User: The target is a CsbD-like domain-containing protein from Chloroflexota: MNKDIFEGKWKQMRGEAKSWWGKLTDDDLDRAAGKFDVLAGLLQEKYGYTRERAADEIDKHVTEYETKLKT
The starting antibody Fv, numbered sequentially along each chain, is: VH: EVQLQQSGAELVRAGSSVKMSCKASGYTITEYTMNWVKQRPGQGLEWIGYIWAGYGIIKYNEKFKGKTTLTVDKSSSTAYMQLRSLTSEDSAVYFCARDEDPYYPRGMGYWGQGTTLTVSS VL: DISMTQGTSSLSARLGDRVTISCRASQDINDNLNWYQQKPDGTVSLLIYYTNKLGSGVPSRFSGSGSGTDYSLTISTLEQEDIATYFCQQRKSYPWTFGGGTKLEIK

In silico complex, binder last:
């Protein structure tokens, strides 16, 4: 995942991220502030993911979101 | 070594405004969220809101959104809370409290000593 | 708003007792529950975050548990310095709300 591209699209994706990860709070998403590394860390803390899995989950959802926008 | 030093007790008239301060030392004030909390005598705590000056983010409890203004002066390392249109319901102790971590949910790890506000009619 | 209820407002126990303080949320808060201690002189400190994680420098005699709507703070062996009022706080949804507090006294 390109971290600059992720940060640039965060405002669009933030609302969807709340539905993707129900354990994350509004405050969690506000504090992530489009930072991929922070979001991955939050997923590790609240879902018990490894860092690698947290990154994969973010990449998966972002890819699916972007694909949905094109259809 | 993180310390939050709050301004002294205030006695003010109903209908006026007050601005109280919270001077931060031992860290860079803009890097962490600063919360404000209200405690009325013999009652529980109420979260007023927080300011994250480094990102320009301010969150208010809706109950306090017309009542309060939160600011930070980076040069003096001081957070401020202004309360307007004071009534007797605003008489309370007010705390500033820094979150333990700027990104991860660790709670409010560092608290000021509190500022007592008394509103007279 | 999520309301937080601490069913016991005042509690007396003896030194060395195991003490449990309860906190209930009006809806599921998904473990987003913190505990704070306020000493008689008014000073406030963080004890527990995210249900069961100890704050920095907090003695291991403090522990937290719970899930969903029901949460507890336990002091395994009550000490003199534990005279205080204990508040739970939810951070699931804005506004973050506190319980009414439980004042702990030692006989």
């Amino acid at each position: 995942m390109n971290k600059d591209i992720f940060e640039g699209k965060w405002k669009q994706m933030r609302g969807e991220a709340k539905s993707w990860w129900g354990k994350l709070t509004d405050d969690d998403l506000d504090r992530a502030a489009g930072k991929f590394d922070v979001l991955a860390g939050l997923l590790q803390e609240k879902y018990g993911y490894t860092r690698e899995r947290a990154a994969d989950e973010i990449d998966k959802h972002v890819t699916e979101y972007e694909t949905k926008l094109k259809t | 070594e993180v310390q939050l030093q709050q301004s002294g007790a205030e006695l003010v008239r109903a209908g006026s405004s007050v601005k109280m301060s919270c001077k931060a030392s031992g860290y860079t004030i803009t890097e962490y969220t600063m919360n404000w909390v209200k405690q009325r005598p013999g009652q529980g705590l109420e979260w007023i809101g927080y300011i994250w000056a480094g990102y320009g983010i301010i969150k208010y409890n809706e109950k306090f959104k017309g009542k309060t203004t939160l600011t930070v002066d980076k040069s003096s390392s001081t957070a401020y809370m202004q309360l307007r249109s004071l009534t007797s319901e605003d008489s309370a102790v007010y705390f500033c409290a820094r979150d333990e971590d700027p990104y991860y949910p660790r709670g409010m790890g560092y608290w000021g000593q509190g500022t007592t506000l008394t509103v007279s009619s | 708003d999520i309301s937080m209820t601490q069913g016991t407002s005042s509690l007396s126990a003896r030194l060395g007792d195991r003490v449990t303080i309860s906190c209930r949320a009006s809806q599921d808060i998904n473990d987003n529950l913190n505990w704070y201690q306020q000493k008689p002189d008014g000073t406030v400190s963080l004890l527990i975050y995210y249900t069961n994680k100890l704050g920095s420098g907090v003695p291991s005699r403090f522990s937290g548990s719970g899930s969903g709507t029901d949460y507890s703070l336990t002091i395994s062996t009550l000490e003199q310095e534990d005279i205080a009022t204990y508040f739970c706080q939810q951070r699931k949804s804005y506004p973050w709300t506190f319980g009414g507090g439980t004042k702990l006294e030692i006989k």

Reply: All structures and outcomes here come from computation rather than experiment.

User: On the binder, VH W52 packs on target R31, VH P105 grazes target D28, L42, E45 and K46, and VL R91 sits near target R31. What do VH W52Y, VH P105S and VL R91N do to binding?

Reply: Predicted binding becomes stronger, and all three are kept. VH Y52 still packs on R31, VH S105 hydrogen-bonds to D28 and K46, and VL N91 brushes T25 and D27. New polar bonds and less repulsion from R31 may both help.

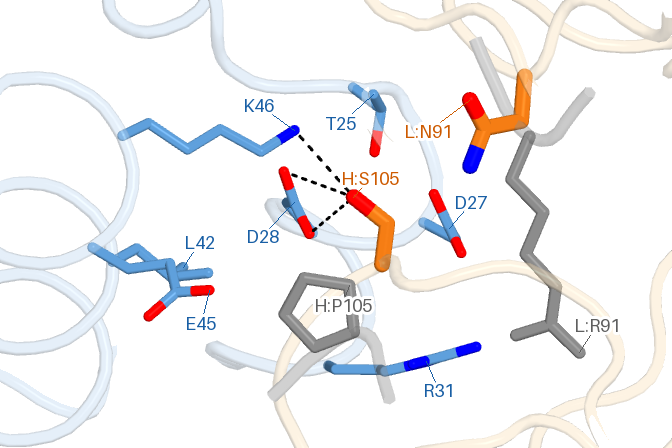
VH P105S and VL R91N near target D28, R31 and K46, with old side chains gray, new ones orange and target residues blue. Only one of the repeated predictions is pictured each time, with dashes for its possible hydrogen bonds; the description keeps to bonds found in a majority of the models.

User: VH I57 packs on target D30, VH K59 salt-bridges it, VH Y103 skims R31, and VH Y104 lies against G41, L42 and E45. Are VH I57K, K59I, Y103D and Y104W bad news?

Reply: Yes, very bad news in the prediction. No reliable pose emerges. Losing the D30 salt bridge is one suspect among several.

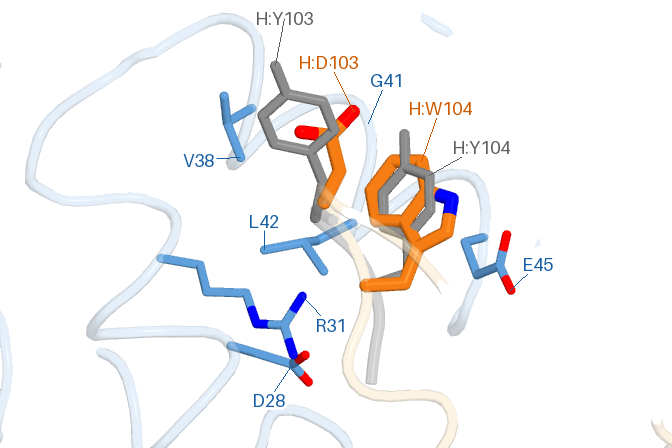
VH Y103D and Y104W near target R31, L42 and E45.

User: VL Y50 packs on target K46. Would you expect VL Y50D to loosen the hold?

Reply: No, the modelled hold tightens, making this the best design so far. The aspartate forms a salt bridge with K46, which apparently prefers an opposite charge to a ring.

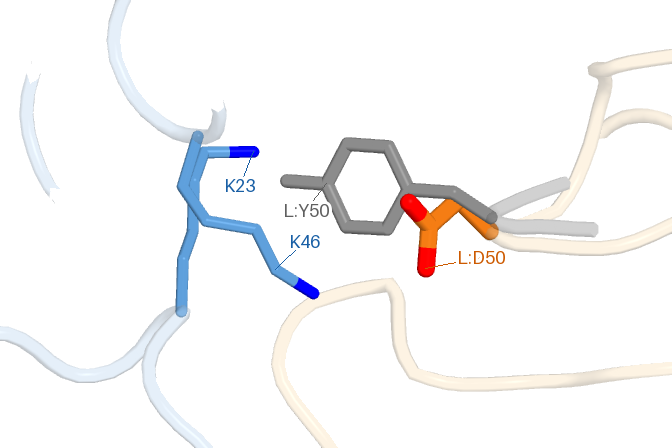
VL Y50D beside target K23 and K46.

User: VH P102 grazes target R31, VH S105 bonds to D27 and D28, and VL N32 packs on T25. VL K92 rests on K18 and bonds to the backbone of G22, L24 and D26. Would VH P102D, VH S105N, VL N32D and VL K92Y hurt binding?

Reply: Yes, they are predicted to hurt badly, leaving no credible pose. Tyrosine probably cannot reproduce the lysine's bonds to that target loop, though any of the edits could contribute.

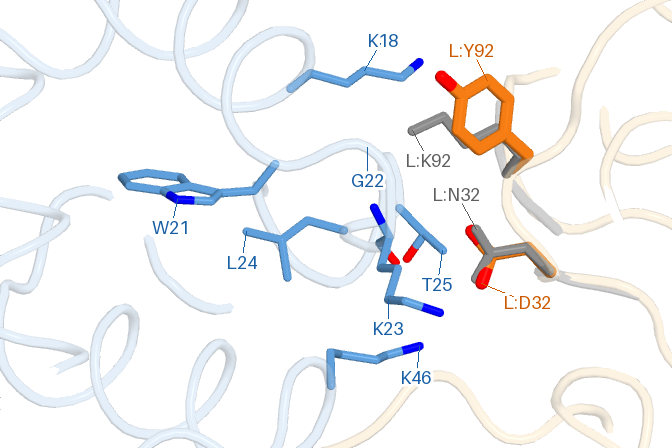
VL K92Y and N32D, overlaid on the earlier pose, near target K18, G22, L24 and T25.

User: VH Y103 only brushes target D28, R31 and L42. Does VH Y103A enhance affinity over the best design so far?

Reply: No, predicted affinity is comparable, and the edit is not kept. Alanine brushes the same residues, so the ring seems dispensable.

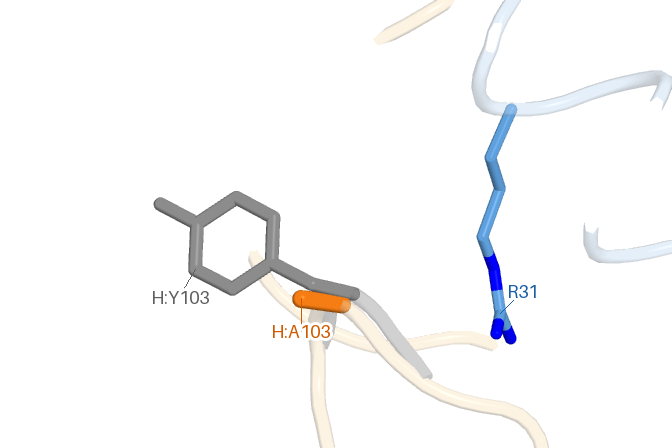
VH Y103A beside target R31.

User: VH K59 forms a salt bridge with target D30. Does VH K59D make a weaker binder?

Reply: Yes, a far weaker one by prediction, with no dependable pose. An attraction to D30 presumably becomes a repulsion.

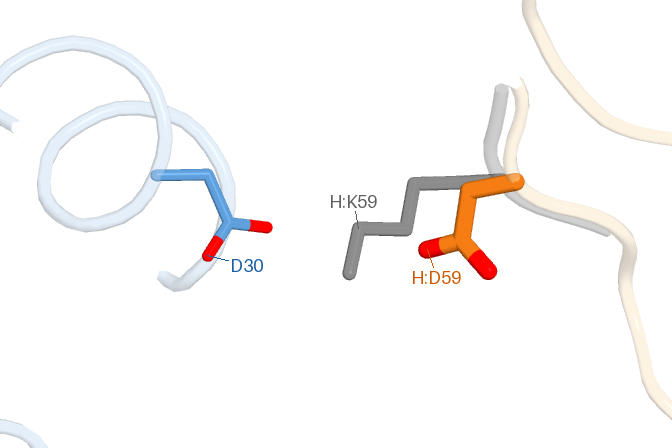
VH K59D, overlaid on the earlier pose, beside target D30.

User: VL Y94 packs on target D26, D27 and D30, and hydrogen-bonds to D26 and D30. What consequence does VL Y94K have?

Reply: Computed binding becomes much weaker. The lysine keeps the backbone bond to D26 and salt-bridges D30, but the ring's packing disappears and VH K59 loses its own bridge. The two lysines may compete for one aspartate.

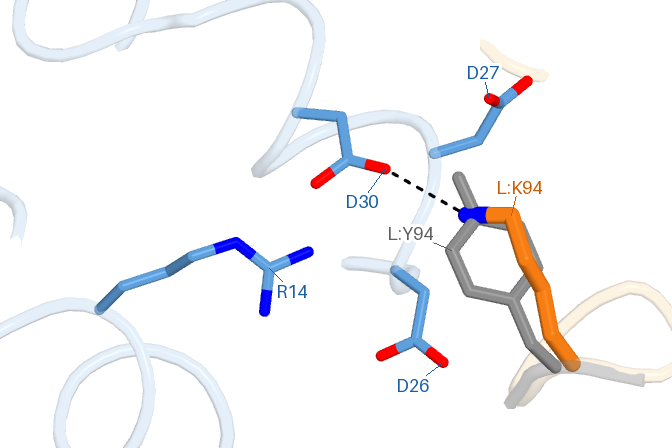
VL Y94K near target D26, D27 and D30.

User: VH T33 hydrogen-bonds to target R31. Is VH T33R bad news?

Reply: Yes, predicted binding worsens. The arginine brings positive charge close to R31, while VH Y50 stops packing on D27 and VH Y52 on R31. Repulsion and bulk probably disturb this patch.

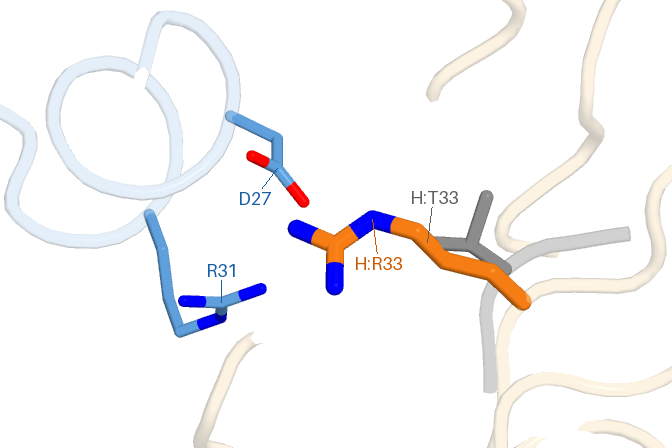
VH T33R near target D27 and R31.

User: VH G54 has no steady contact, VH Y103 skims target R31, VH Y104 bonds to R31 and packs on L42 and E45, and VL N30 touches G22. Would VH G54S, VH Y103A, VH Y104V and VL N30H loosen the hold?

Reply: No, they are expected to tighten it, and all four carry forward. VH A103 takes over the backbone bond to R31, VH V104 packs on E45 and K46, and VH S105 gains a backbone bond to K46. VL H30 still touches G22, and VH S54 has no steady partner. Smaller side chains may seat CDR-H3 better, although VH Y103A alone made no real difference.

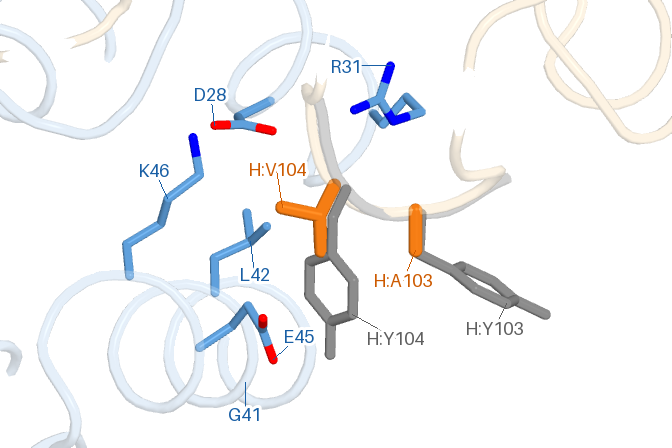
VH Y103A and Y104V near target R31, E45 and K46.

User: VL S93 hydrogen-bonds to target K18. Would VL S93W hurt how the binder sticks?

Reply: Yes, it is predicted to hurt greatly. Tryptophan packs on K18 without the hydrogen bond, VL K92 loses its packing there, and VL D31 loses its salt bridge to K23. The large ring probably crowds its neighbors.

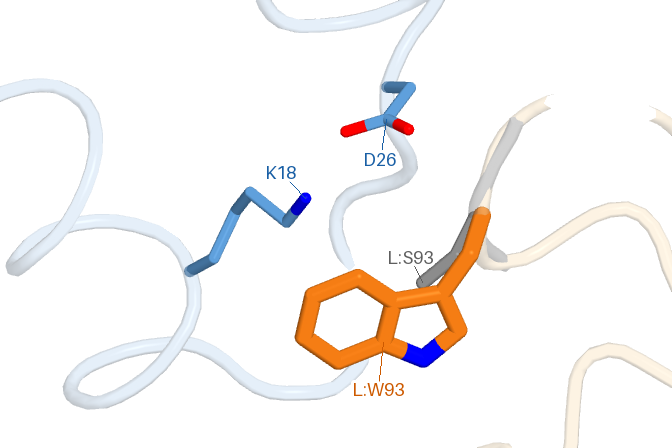
VL S93W near target K18 and D26.

User: VH Y55 packs on target R31, VH P102 grazes it, VH V104 rests on E45 and K46, and VL N91 brushes T25 and D27. Do VH Y55K, VH P102S, VH V104G and VL N91R enhance affinity?

Reply: No, modelled affinity is sharply diminished. VH K55 finds no steady partner, VH G104 leaves E45 and K46, and VH S102 and VL R91 make only glancing contact. VH I57 also comes off D30 and R31. Lost packing may outweigh a new salt bridge between VH D99 and R31.

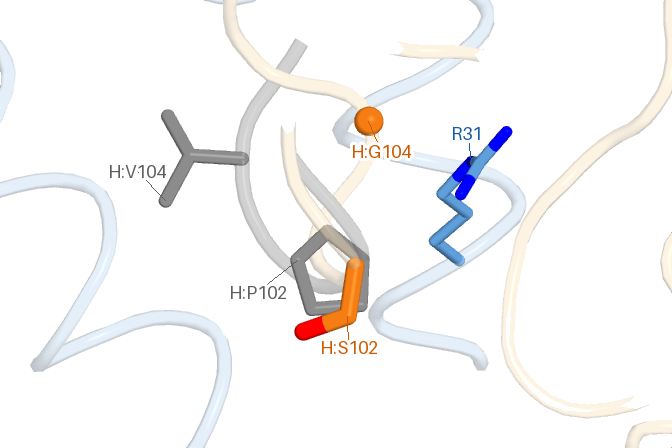
VH V104G and P102S near target R31, with the old binder overlaid on the new pose.

User: VH Y52 packs on target R31, VH R106 salt-bridges E45, and VL Y94 covers D26, D27 and D30. Do VH Y52A, VH R106Y and VL Y94K make a weaker binder?

Reply: Yes, far weaker in the prediction, with no trustworthy pose. VL Y94K was already costly alone, so the effect of the other two is unclear.

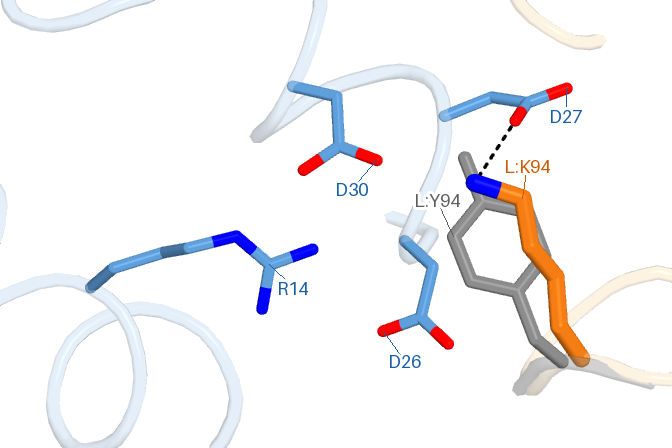
VL Y94K near target R14, D26, D27 and D30.

User: VL D31 forms a salt bridge with target K23. What does VL D31Q do to binding?

Reply: Predicted binding is essentially unchanged, and the aspartate stays. Glutamine makes no steady contact, suggesting that the bridge adds little, as is common for solvent-exposed pairs.

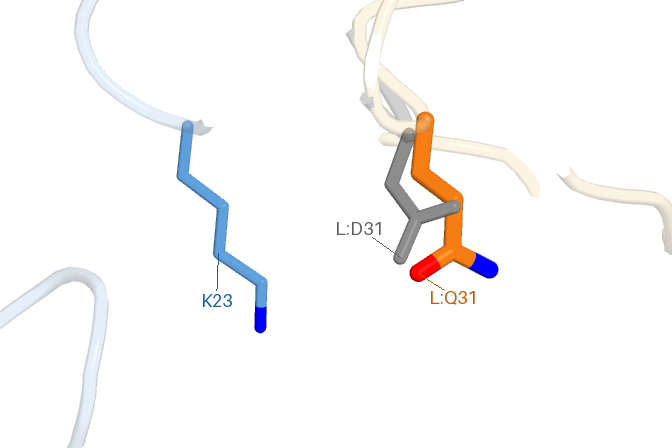
VL D31Q beside target K23.

User: VH Y55 packs on target R31, the VH A103 backbone bonds to it, and VL D31 pairs with K23. Are VH Y55W, VH A103Y and VL D31T bad news?

Reply: Yes, computed binding drops. Both R31 contacts survive, but VL T31 only skims K23, and VH S105 loses its backbone bond to K46. The added bulk may shift CDR-H3, though no single edit can be blamed.

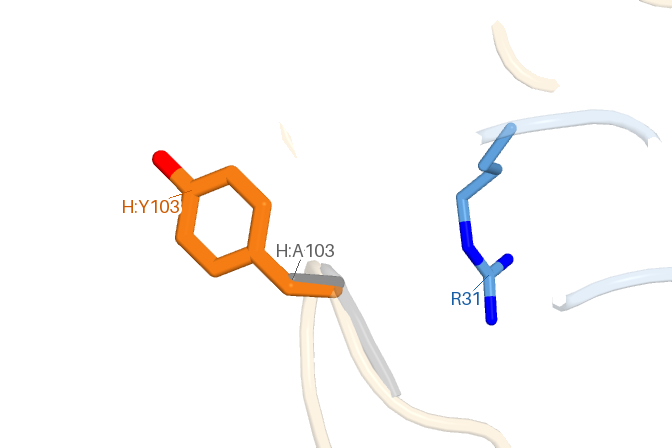
VH A103Y beside target R31.

User: VH Y50 packs on target D27, VL N91 brushes T25 and D27, and VL S93 bonds to K18. Would you expect VH Y50T, VL N91H and VL S93T to loosen the hold?

Reply: Yes, the modelled hold loosens greatly. VL H91 packs on T25 and VL T93 keeps the K18 bond, but VH T50 loses contact. The bonds from VH S105 to D27 and VL Y94 to D30 also vanish. New bonds to R31 and T25 apparently cannot make up for a poorer grip on these aspartates.

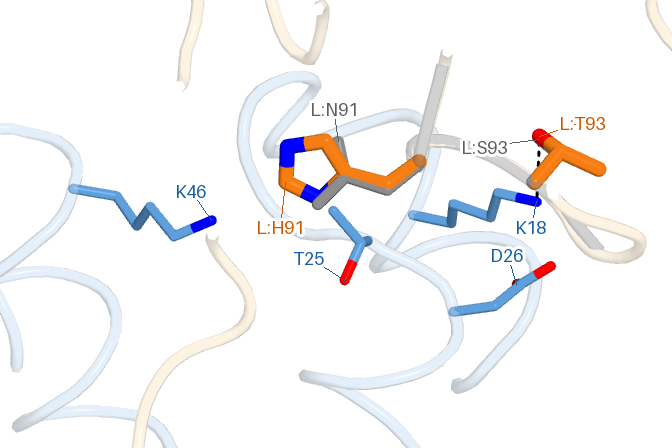
VL S93T and N91H near target K18, T25 and D26.

User: VH S105 packs on target T25 and bonds to D27, D28 and K46. VL N91 skims T25 and D27, and VL S93 bonds to K18. Would VH S105Q, VL N91Y and VL S93Q hurt?

Reply: Yes, they are predicted to hurt severely. VH Q105 keeps only the D27 bond, VL Y91 packs on T25, and VL Q93 still bonds to K18. Larger side chains near T25 may push CDR-H3 out of place.

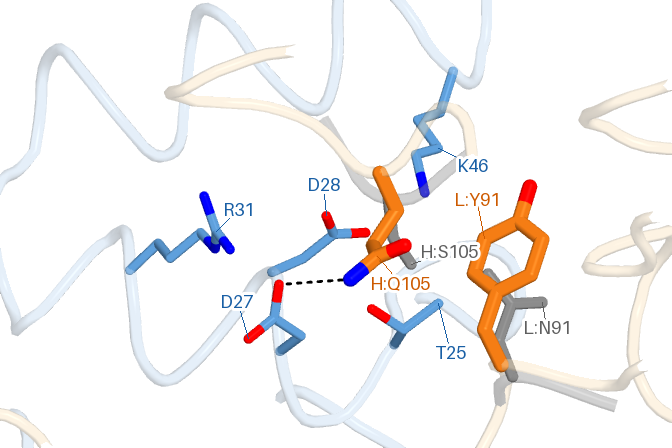
VH S105Q and VL N91Y near target T25, D27, D28 and K46.

User: VH I57 packs on target D30 and R31, VH A103 bonds to R31, VL N32 rests on T25, and VL S93 bonds to K18. Do VH I57Y, VH A103E, VL N32E and VL S93Y enhance affinity?

Reply: No, predicted affinity falls steeply, and no convincing pose remains. A ring at VL 93 was costly before, but there are no contacts to reveal the cause here.

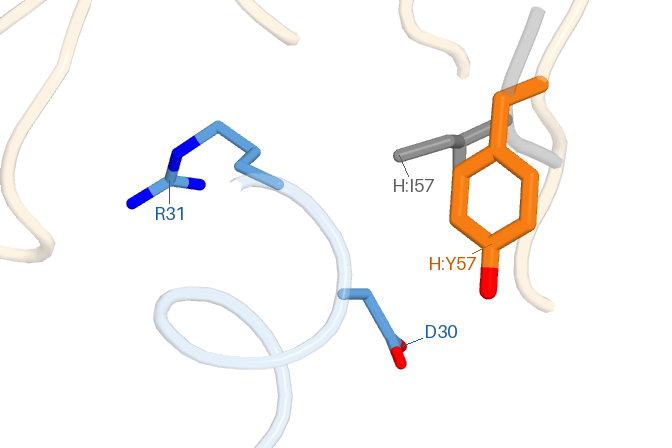
VH I57Y, overlaid on the earlier pose, beside target D30 and R31.

User: Which design is best overall?

Reply: The one carrying VH W52Y, G54S, Y103A, Y104V and P105S with VL N30H, Y50D and R91N. It is predicted to bind far better than the start, with a moderately confident interface.
Its sequence is: VH: EVQLQQSGAELVRAGSSVKMSCKASGYTITEYTMNWVKQRPGQGLEWIGYIYASYGIIKYNEKFKGKTTLTVDKSSSTAYMQLRSLTSEDSAVYFCARDEDPAVSRGMGYWGQGTTLTVSS VL: DISMTQGTSSLSARLGDRVTISCRASQDIHDNLNWYQQKPDGTVSLLIYDTNKLGSGVPSRFSGSGSGTDYSLTISTLEQEDIATYFCQQNKSYPWTFGGGTKLEIK

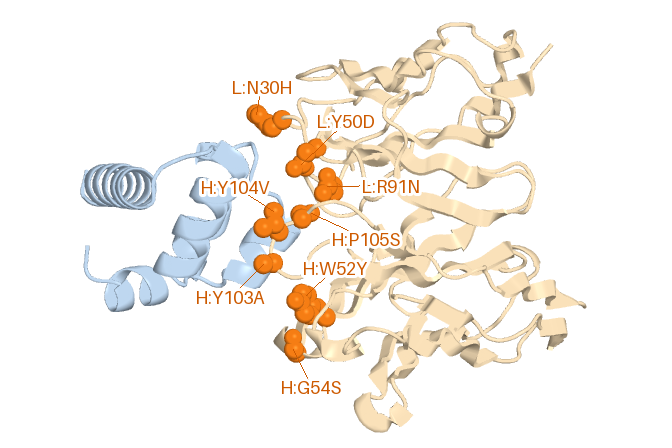
The final complex, with the target pale blue, the binder pale orange and changed side chains as orange spheres.

User: What does this target want from a binder?

Reply: The predictions favor a close fit along target T25 to R31. Single edits support lysine at VH 59 facing D30, tyrosine at VL 94 over D26, D27 and D30, and a small polar residue at VL 93 for K18. They also favor aspartate at VL 50, although its bridge to K46 is not seen in the final model.

Evidence from combined edits is less certain. It favors tyrosines at VH 50, 52 and 55 and isoleucine at VH 57 against D27, D30 and R31, with compact residues at VH 104 and 105. It also supports keeping VL K92 on the target loop and VH R106 opposite E45. The VH 103 ring and the VL 31 charge appear optional.

The predictions disfavor like charges beside D30 or R31, a bulky ring at VL 93, and giving up the packing of VL Y94 for a salt bridge.